# Mutating a nanobody against a cupin domain protein

The target is a cupin domain-containing protein from Bacteroidota, and the binder is a nanobody (VHH).

Target sequence: MKIIDEHTFEGKGYHPFLITDRWQVAYLNYAEAESLEQIEKLDIHHQTDEVFILLQGKAALIGASVTDQNITYDVVNMQPGIVYNIRREVWHKIAMQPGSQVLIIENNDTHLNDFEFFELTESQKSQLRECVTKIVSLTEN

Starting nanobody: QLQLVESGGGLVQAGGSMRLSCAASRNVETYWLGWHRQAPGKQRELVAKINVDYTKYADSVKGRFTISRDNTKNTVYLQMNSLKVEDTAVYYCAALDSWTKEFYWGQGTQVTVSS

Modelled complex:
Amino acid sequence: MKIIDEHTFEGKGYHPFLITDRWQVAYLNYAEAESLEQIEKLDIHHQTDEVFILLQGKAALIGASVTDQNITYDVVNMQPGIVYNIRREVWHKIAMQPGSQVLIIENNDTHLNDFEFFELTESQKSQLRECVTKIVSLTEN
Amino acid sequence: QLQLVESGGGLVQAGGSMRLSCAASRNVETYWLGWHRQAPGKQRELVAKINVDYTKYADSVKGRFTISRDNTKNTVYLQMNSLKVEDTAVYYCAALDSWTKEFYWGQGTQVTVSS
Repeated sequence: MKIIDEHTFEGKGYHPFLITDRWQVAYLNYAEAESLEQIEKLDIHHQTDEVFILLQGKAALIGASVTDQNITYDVVNMQPGIVYNIRREVWHKIAMQPGSQVLIIENNDTHLNDFEFFELTESQKSQLRECVTKIVSLTEN
Repeated sequence: QLQLVESGGGLVQAGGSMRLSCAASRNVETYWLGWHRQAPGKQRELVAKINVDYTKYADSVKGRFTISRDNTKNTVYLQMNSLKVEDTAVYYCAALDSWTKEFYWGQGTQVTVSS
């Protein structure tokens, strides 16, 4: 009998695999919805930090400051071995290269009343794409 | 669009058992799946939810109700044992996409517990 549980995931998209009363862990494997060109909105969580770890491939982690009508982006080219924490109350998104995989850790209760979306205008989306492409290429290898 | 179809409701005597089923129109393996209920004159309340192997129950049903799922059939179940008159309600299947946060409801199935 194994005492240490093991988890892997080979599919596409977001797949939680370990859920406790307090926190959960999920894989996020690339799907077209996570490509830079498909980003339509930003996410915010009010009560949980969200930890991101790059496991494979390339990804850009996007933070944003939204004031009145203005958005300022803070884009990070994710690196292996670095742990990234998106603090609660920070607008964010991730853009992923085809074939990439990320690990996500957050509070269990984020799925109900803890999130909002900010719909980006066409200008804001163009600005985001420019900011990301300056930092990293997310196209297929 | 995800569709949820409940079945298995009806009339049952107090102390009896009943199993509800909810079939999803596509794969829901990574979703939060659950059952809510609404008794006459009351607000809809969570009964049970499941994702992966994690389950959570309302205090009022702990030890009597069991939520389970069969991913090969895209189906979630609610086994209800030791039924009480206060369990009488319309029971709704619910699904939450864990990533997009899109929430879906079934149309509901009536459960009536007679004394």

Numbering runs sequentially along each chain, without an antibody scheme. All structures and mutation effects here come from computer prediction, not from measurement.

The starting nanobody uses all three binding loops. In CDR1, Thr30 rests against target His15 and Pro16. Trp32 joins the CDR2 residues Asn51, Val52 and Tyr54 around target Ile19, and Tyr54 also hydrogen-bonds to target Asp21. In CDR3, Ser98 touches target Tyr14, Trp99 lies among target Tyr14, Leu28 and Ile104 while hydrogen-bonding to Glu34, and Lys101 leans on target Phe115 and Phe117.

Each step is compared with the baseline, the best design so far.

## Step 1: T30A, N51Y and Y54F

Together, T30A, N51Y and Y54F give a large predicted loss, so the starting design remains the baseline. The variant cannot be placed reliably on the target. Phenylalanine lacks the hydroxyl that tyrosine can offer target Asp21, and a bulky Tyr51 might crowd target Ile19, but neither explanation is tested alone.

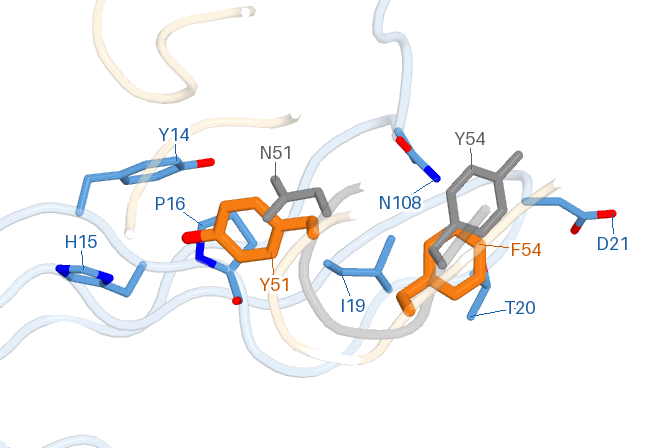
Y54F and N51Y near target Pro16, Ile19 and Asp21, with old side chains gray, new ones orange and target residues blue. These views use one predicted model apiece and draw its polar contacts as dashes; only those that persist from model to model count as bonds in the text.

## Step 2: Y54N and S98D

The variant with Y54N and S98D comes out far behind in the prediction and is dropped. Its position on the target is uncertain. Asparagine is probably too small to cover target Ile19, Thr20 and Asp21 as Tyr54 does, while Asp98 puts a charge where serine meets target Tyr14.

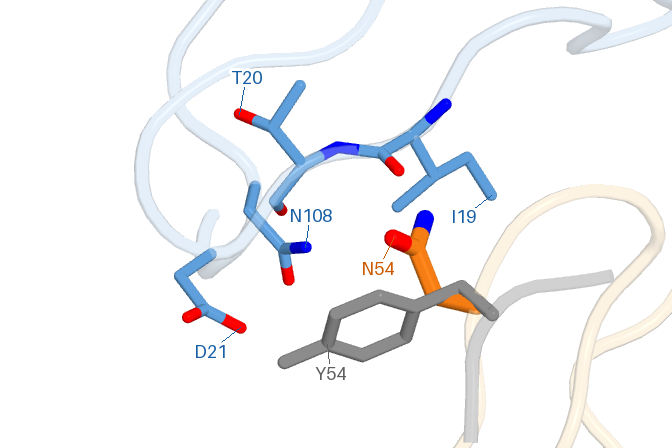
Y54N, overlaid on the baseline pose, beside target Ile19, Thr20 and Asp21.

## Step 3: T30N, N51L and F103W

Combining T30N, N51L and F103W is predicted to strengthen binding, and all three enter the baseline. Asn30 stays against target Pro16 and adds hydrogen bonds to target His15 and the Tyr14 backbone. Leu51 covers target Pro16 as well as Ile19, a nonpolar surface that suits leucine. Trp103 settles against target Leu112, which phenylalanine only grazes.

Binder Trp32 and Val52 lose contact with target Ile19. The additions appear to outweigh this, though no single mutation can take the credit.

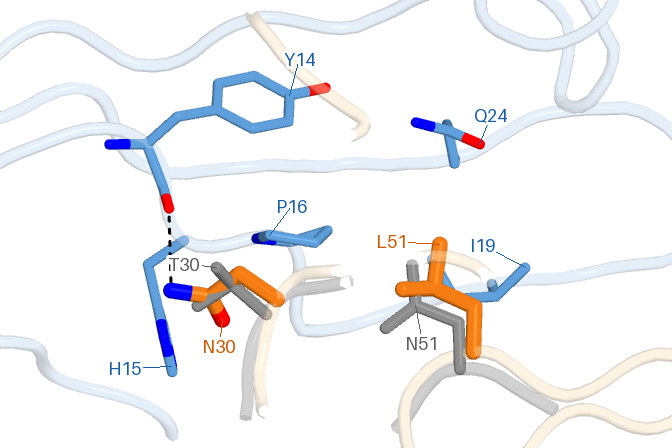
T30N and N51L with target Tyr14, His15, Pro16 and Ile19.

## Step 4: L96A and E102I

The predicted effect of L96A with E102I is negative, and the pair is set aside. Ala96 gives up leucine's contacts with target His111 and Leu112. Ile102 reaches target Phe115 and Phe117, whereas glutamate has no stable partner.

Elsewhere, binder Trp32 and Val52 regain target Ile19, and Lys101 leaves target His111 and forms a salt bridge with Glu106. However, the hydrogen bonds from Asn30 to target His15 and from Trp99 to target Glu34 disappear, which may cost more than the new contacts return.

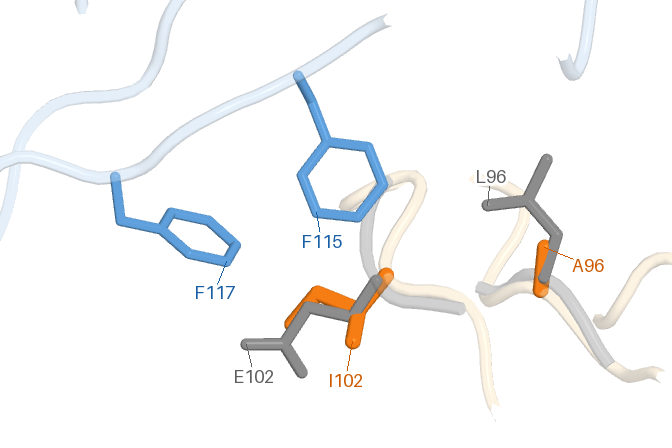
E102I and L96A, with the old binder overlaid on the new pose, near target Phe115 and Phe117.

## Step 5: Y54L and K101F

Y54L plus K101F is expected to reduce affinity sharply, leaving the baseline unchanged. Leu54 keeps target Ile19 but loses Thr20 and the hydrogen bond to Asp21. Phe101 retains target Phe115 and Phe117 and adds His45 and Thr110, but lacks lysine's hydrogen bond to target His111. Nonpolar packing seems a poor substitute for polar contacts at one or both sites.

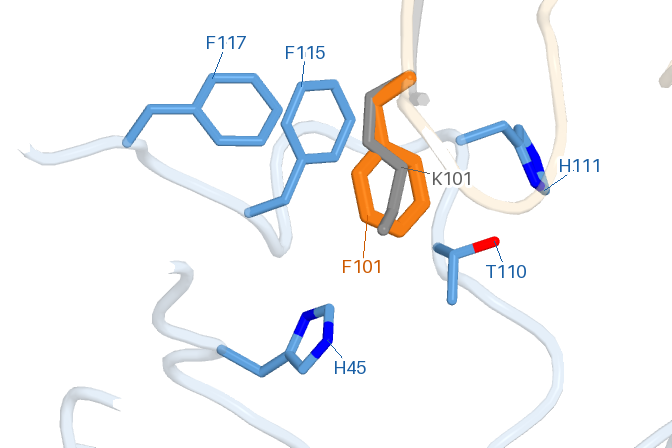
K101F among target His45, Thr110, His111, Phe115 and Phe117.

## Step 6: L51Y, W99L and K101S

With L51Y, W99L and K101S, the design comes out behind in the prediction and is not kept. The nanobody sits differently: Tyr51 meets target Phe9 and His15 instead of Pro16 and Ile19, Leu99 touches target Lys12, and Ser101 only brushes target Tyr14. Shrinking two CDR3 side chains may release the loop from its sites around target Leu28 and Phe115.

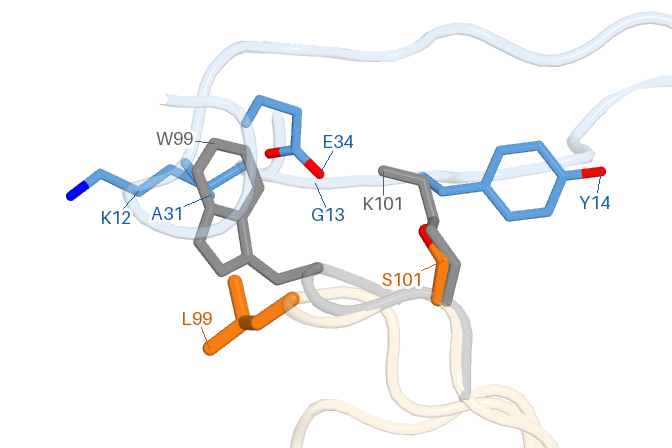
W99L and K101S, with the old binder overlaid on the new pose, near target Lys12, Tyr14 and Glu34.

## Step 7: V52Y, Y54P and S98P

V52Y, Y54P and S98P bring a large predicted loss and are discarded. No dependable pose emerges, so only the old contacts offer clues. Pro54 removes the ring spanning target Ile19 to Asp21, and Tyr52 adds bulk near target Phe17. Proline also restricts the backbone and lacks an amide hydrogen, so Pro98 could disrupt serine's backbone hydrogen bond to target His111.

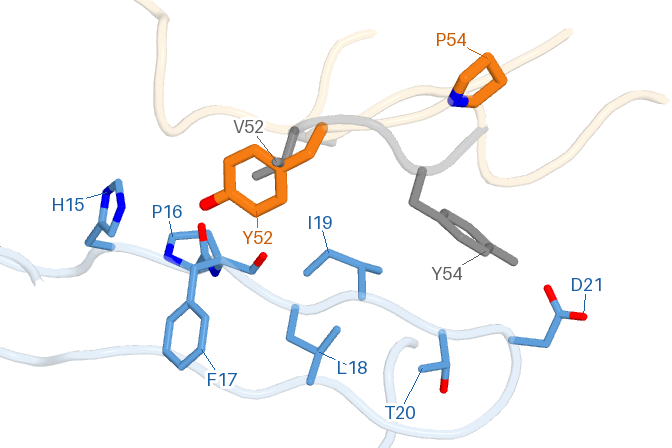
V52Y and Y54P, overlaid on the baseline pose, along target His15 to Asp21.

## Step 8: N30S and Y31L

N30S with Y31L is expected to enhance affinity, and both are carried forward. Ser30 keeps the hydrogen bond to target His15 but drops asparagine's contacts with Tyr14 and Pro16. Binder position 31 has no lasting target contact before or after, so local contacts do not explain the gain.

The benefit may be indirect: binder Trp32 now meets target Ile19, Val52 meets target Phe17, and Trp99 reaches target Ile94.

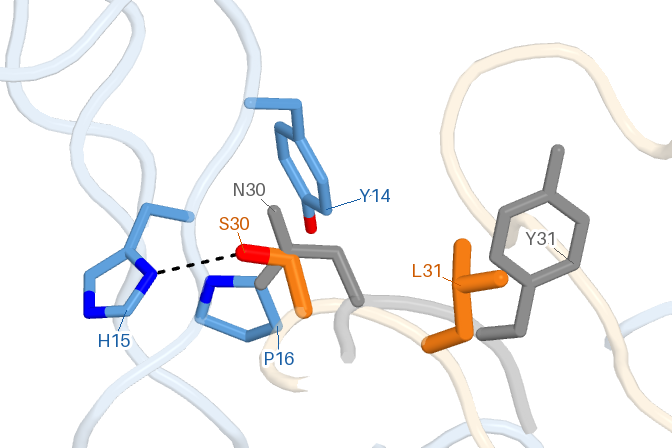
N30S and Y31L beside target Tyr14, His15 and Pro16.

## Step 9: L96Q and K101L

The pair L96Q and K101L is predicted to weaken binding greatly, so the baseline stands. Leu96 has no stable target contact in this baseline, and Gln96 merely skims target Phe115. Leu101 holds target Phe115 but loses Phe117, perhaps because it is shorter than lysine. Farther away, Ser30 loses its bond to target His15 and Val52 leaves target Phe17, although Ser98 gains contact with target Tyr14.

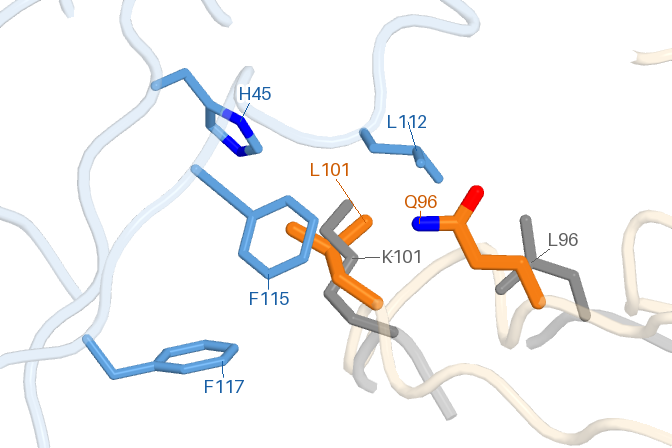
K101L and L96Q near target His45, Leu112, Phe115 and Phe117.

## Step 10: S30F, W32R and Y54A

For S30F, W32R and Y54A, the predicted effect is strongly negative, and none is kept. The complex is too uncertain to read new contacts from. Phe30 cannot make serine's side-chain hydrogen bond to target His15, and the other mutations remove two aromatic rings from around target Ile19. Any of these changes could contribute.

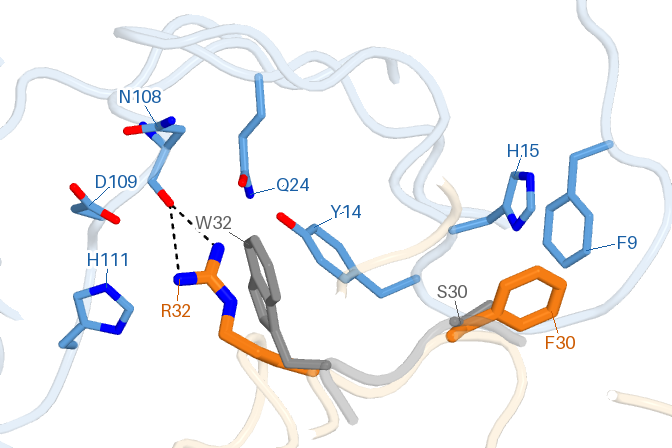
W32R and S30F with target Tyr14, His15, Asn108 and His111.

## Step 11: W32Y and K101R

W32Y and K101R produce a predicted loss and are left behind. Tyr32 trades packing against target Ile19 for a hydrogen bond to Asn108. Arg101 hydrogen-bonds to target His45, forms a salt bridge with Glu106 and keeps Phe115, but loses Phe117. Polar groups must shed water to pair up, so these new bonds may not repay the lost nonpolar contact.

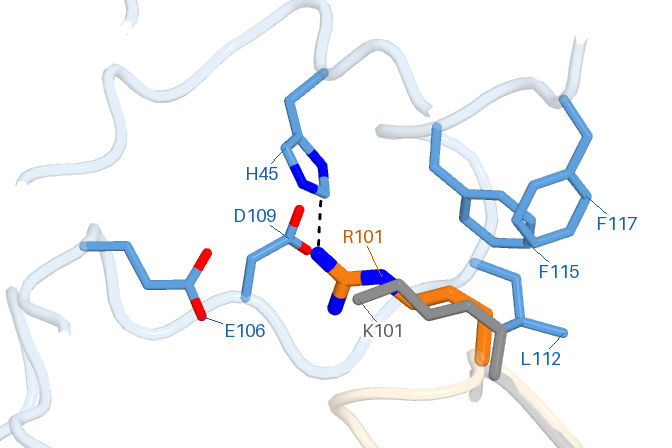
K101R with target His45, Glu106, Phe115 and Phe117.

## Step 12: L96A

On its own, L96A comes out ahead in the prediction and joins the baseline. Ala96 rests against target His111, whereas leucine has no steady partner. Binder Trp32 gains a hydrogen bond to the backbone of target Asn108, and Ser98 contacts target Tyr14 and hydrogen-bonds to Gln24.

The smaller side chain may let its neighbours settle closer. The loss in step 4 therefore probably reflects E102I or the different baseline used there.

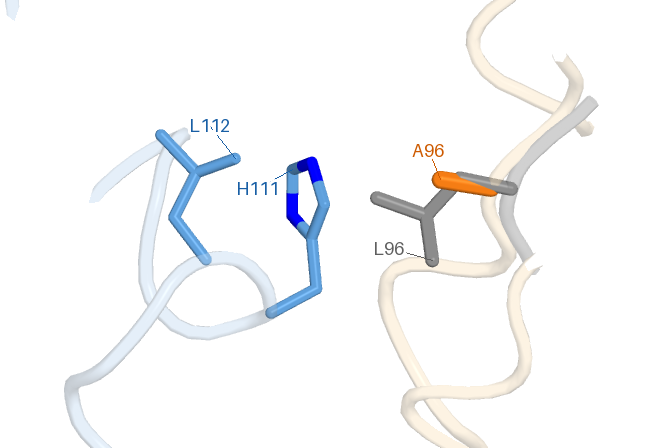
L96A beside target His111 and Leu112.

## Step 13: T100W

T100W is expected to reduce affinity substantially and is not adopted. Thr100 lightly touches target Phe117, while Trp100 lies against target Ala33. The contacts that binder Trp32 and Ser98 gain in step 12 all vanish, suggesting that the large ring displaces the loop.

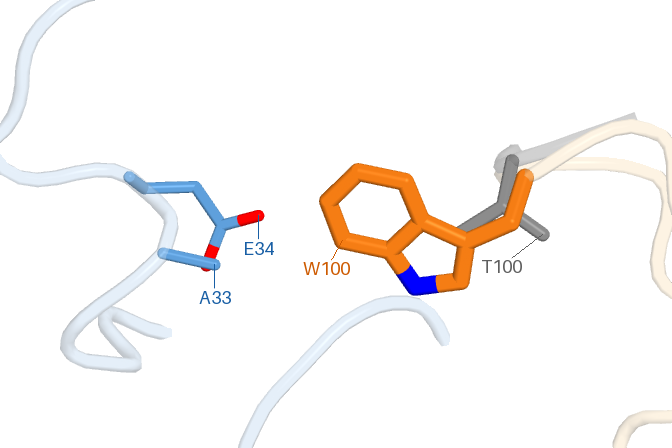
T100W near target Ala33 and Glu34.

## Step 14: W99Y

W99Y leaves predicted binding about level, and the baseline keeps tryptophan. Tyr99 preserves the contacts with target Tyr14 and Leu28 and the hydrogen bond to Glu34, but no longer reaches Ile94 or Ile104. Binder Ser98 swaps contact with target Tyr14 for a backbone hydrogen bond to Thr110, and Trp32 loses its bond to target Asn108. An aromatic ring with a hydrogen-bond donor seems sufficient here.

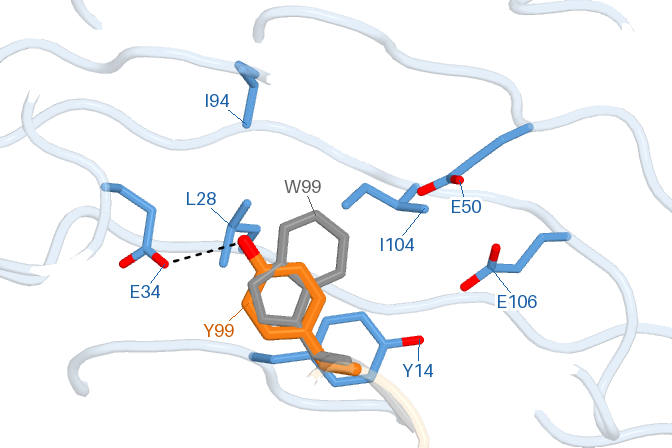
W99Y among target Tyr14, Leu28, Glu34, Ile94 and Ile104.

## Step 15: Y54D, W99V and W103D

Y54D, W99V and W103D put the design far behind in the prediction, and the baseline holds. With no trustworthy placement, the reasons are tentative. Asp54 could repel target Asp21, valine's side chain cannot hydrogen-bond to target Glu34, and Asp103 replaces the ring lying on target His111 and Leu112 with a charge.

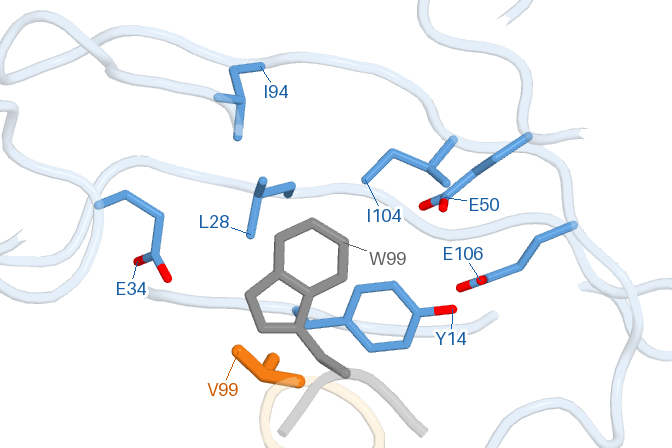
W99V, overlaid on the baseline pose, with target Tyr14, Leu28, Glu34 and Ile104.

## Step 16: S30R

The predicted effect of S30R is roughly neutral, so serine stays. Arg30 lies against target His15 instead of hydrogen-bonding to it, and binder Trp32 loses its bond to the backbone of target Asn108. Position 30 appears to accept polar side chains of quite different lengths.

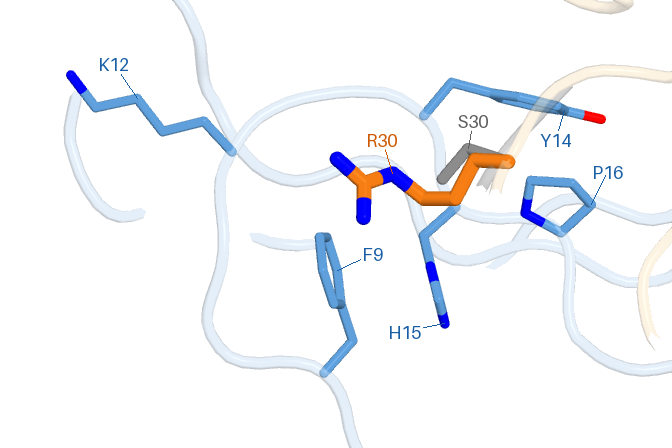
S30R near target Tyr14, His15 and Pro16.

## The final design

The best design is the baseline from step 12, which carries T30S, Y31L, N51L, L96A and F103W relative to the start. It comes out far ahead of the starting nanobody in the prediction, and its interface is modelled with confidence.

Final nanobody: QLQLVESGGGLVQAGGSMRLSCAASRNVESLWLGWHRQAPGKQRELVAKILVDYTKYADSVKGRFTISRDNTKNTVYLQMNSLKVEDTAVYYCAAADSWTKEWYWGQGTQVTVSS

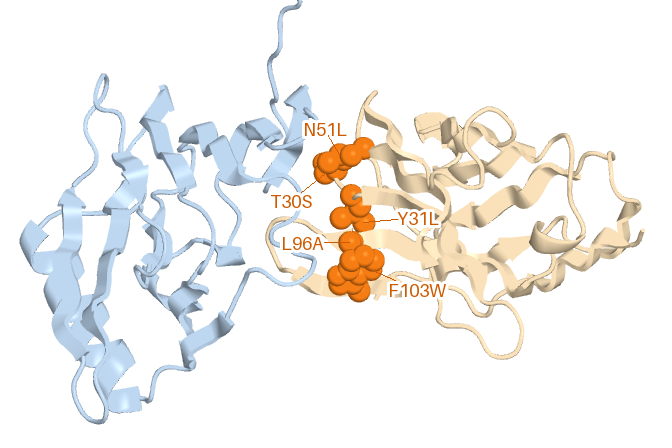
The final complex, with the target pale blue, the binder pale orange and side chains that differ from the start as orange spheres.

## What this target wants from a binder

The predictions favor nonpolar cover over target Pro16, Phe17 and Ile19, supplied by binder Trp32, Leu51 and Val52, with Tyr54 extending to hydrogen-bond with target Asp21. Every variant that replaces Tyr54 shows a large predicted loss, though each also carries other mutations. At binder position 30, serine or arginine serves beside target His15.

In CDR3, they favor tryptophan or tyrosine at position 99, lying against target Tyr14 and Leu28 and donating a hydrogen bond to Glu34. A small Ala96 and a broad Trp103 suit the surface around target His111 and Leu112. Lys101 combines a long hydrocarbon stem for target Phe115 and Phe117 with a hydrogen bond to target Thr110. Its replacements all fall behind, again only in combinations.

The predictions argue against tryptophan at binder position 100, removing several interface aromatics at once, and giving up established packing on target Ile19 and Phe117 for new polar bonds.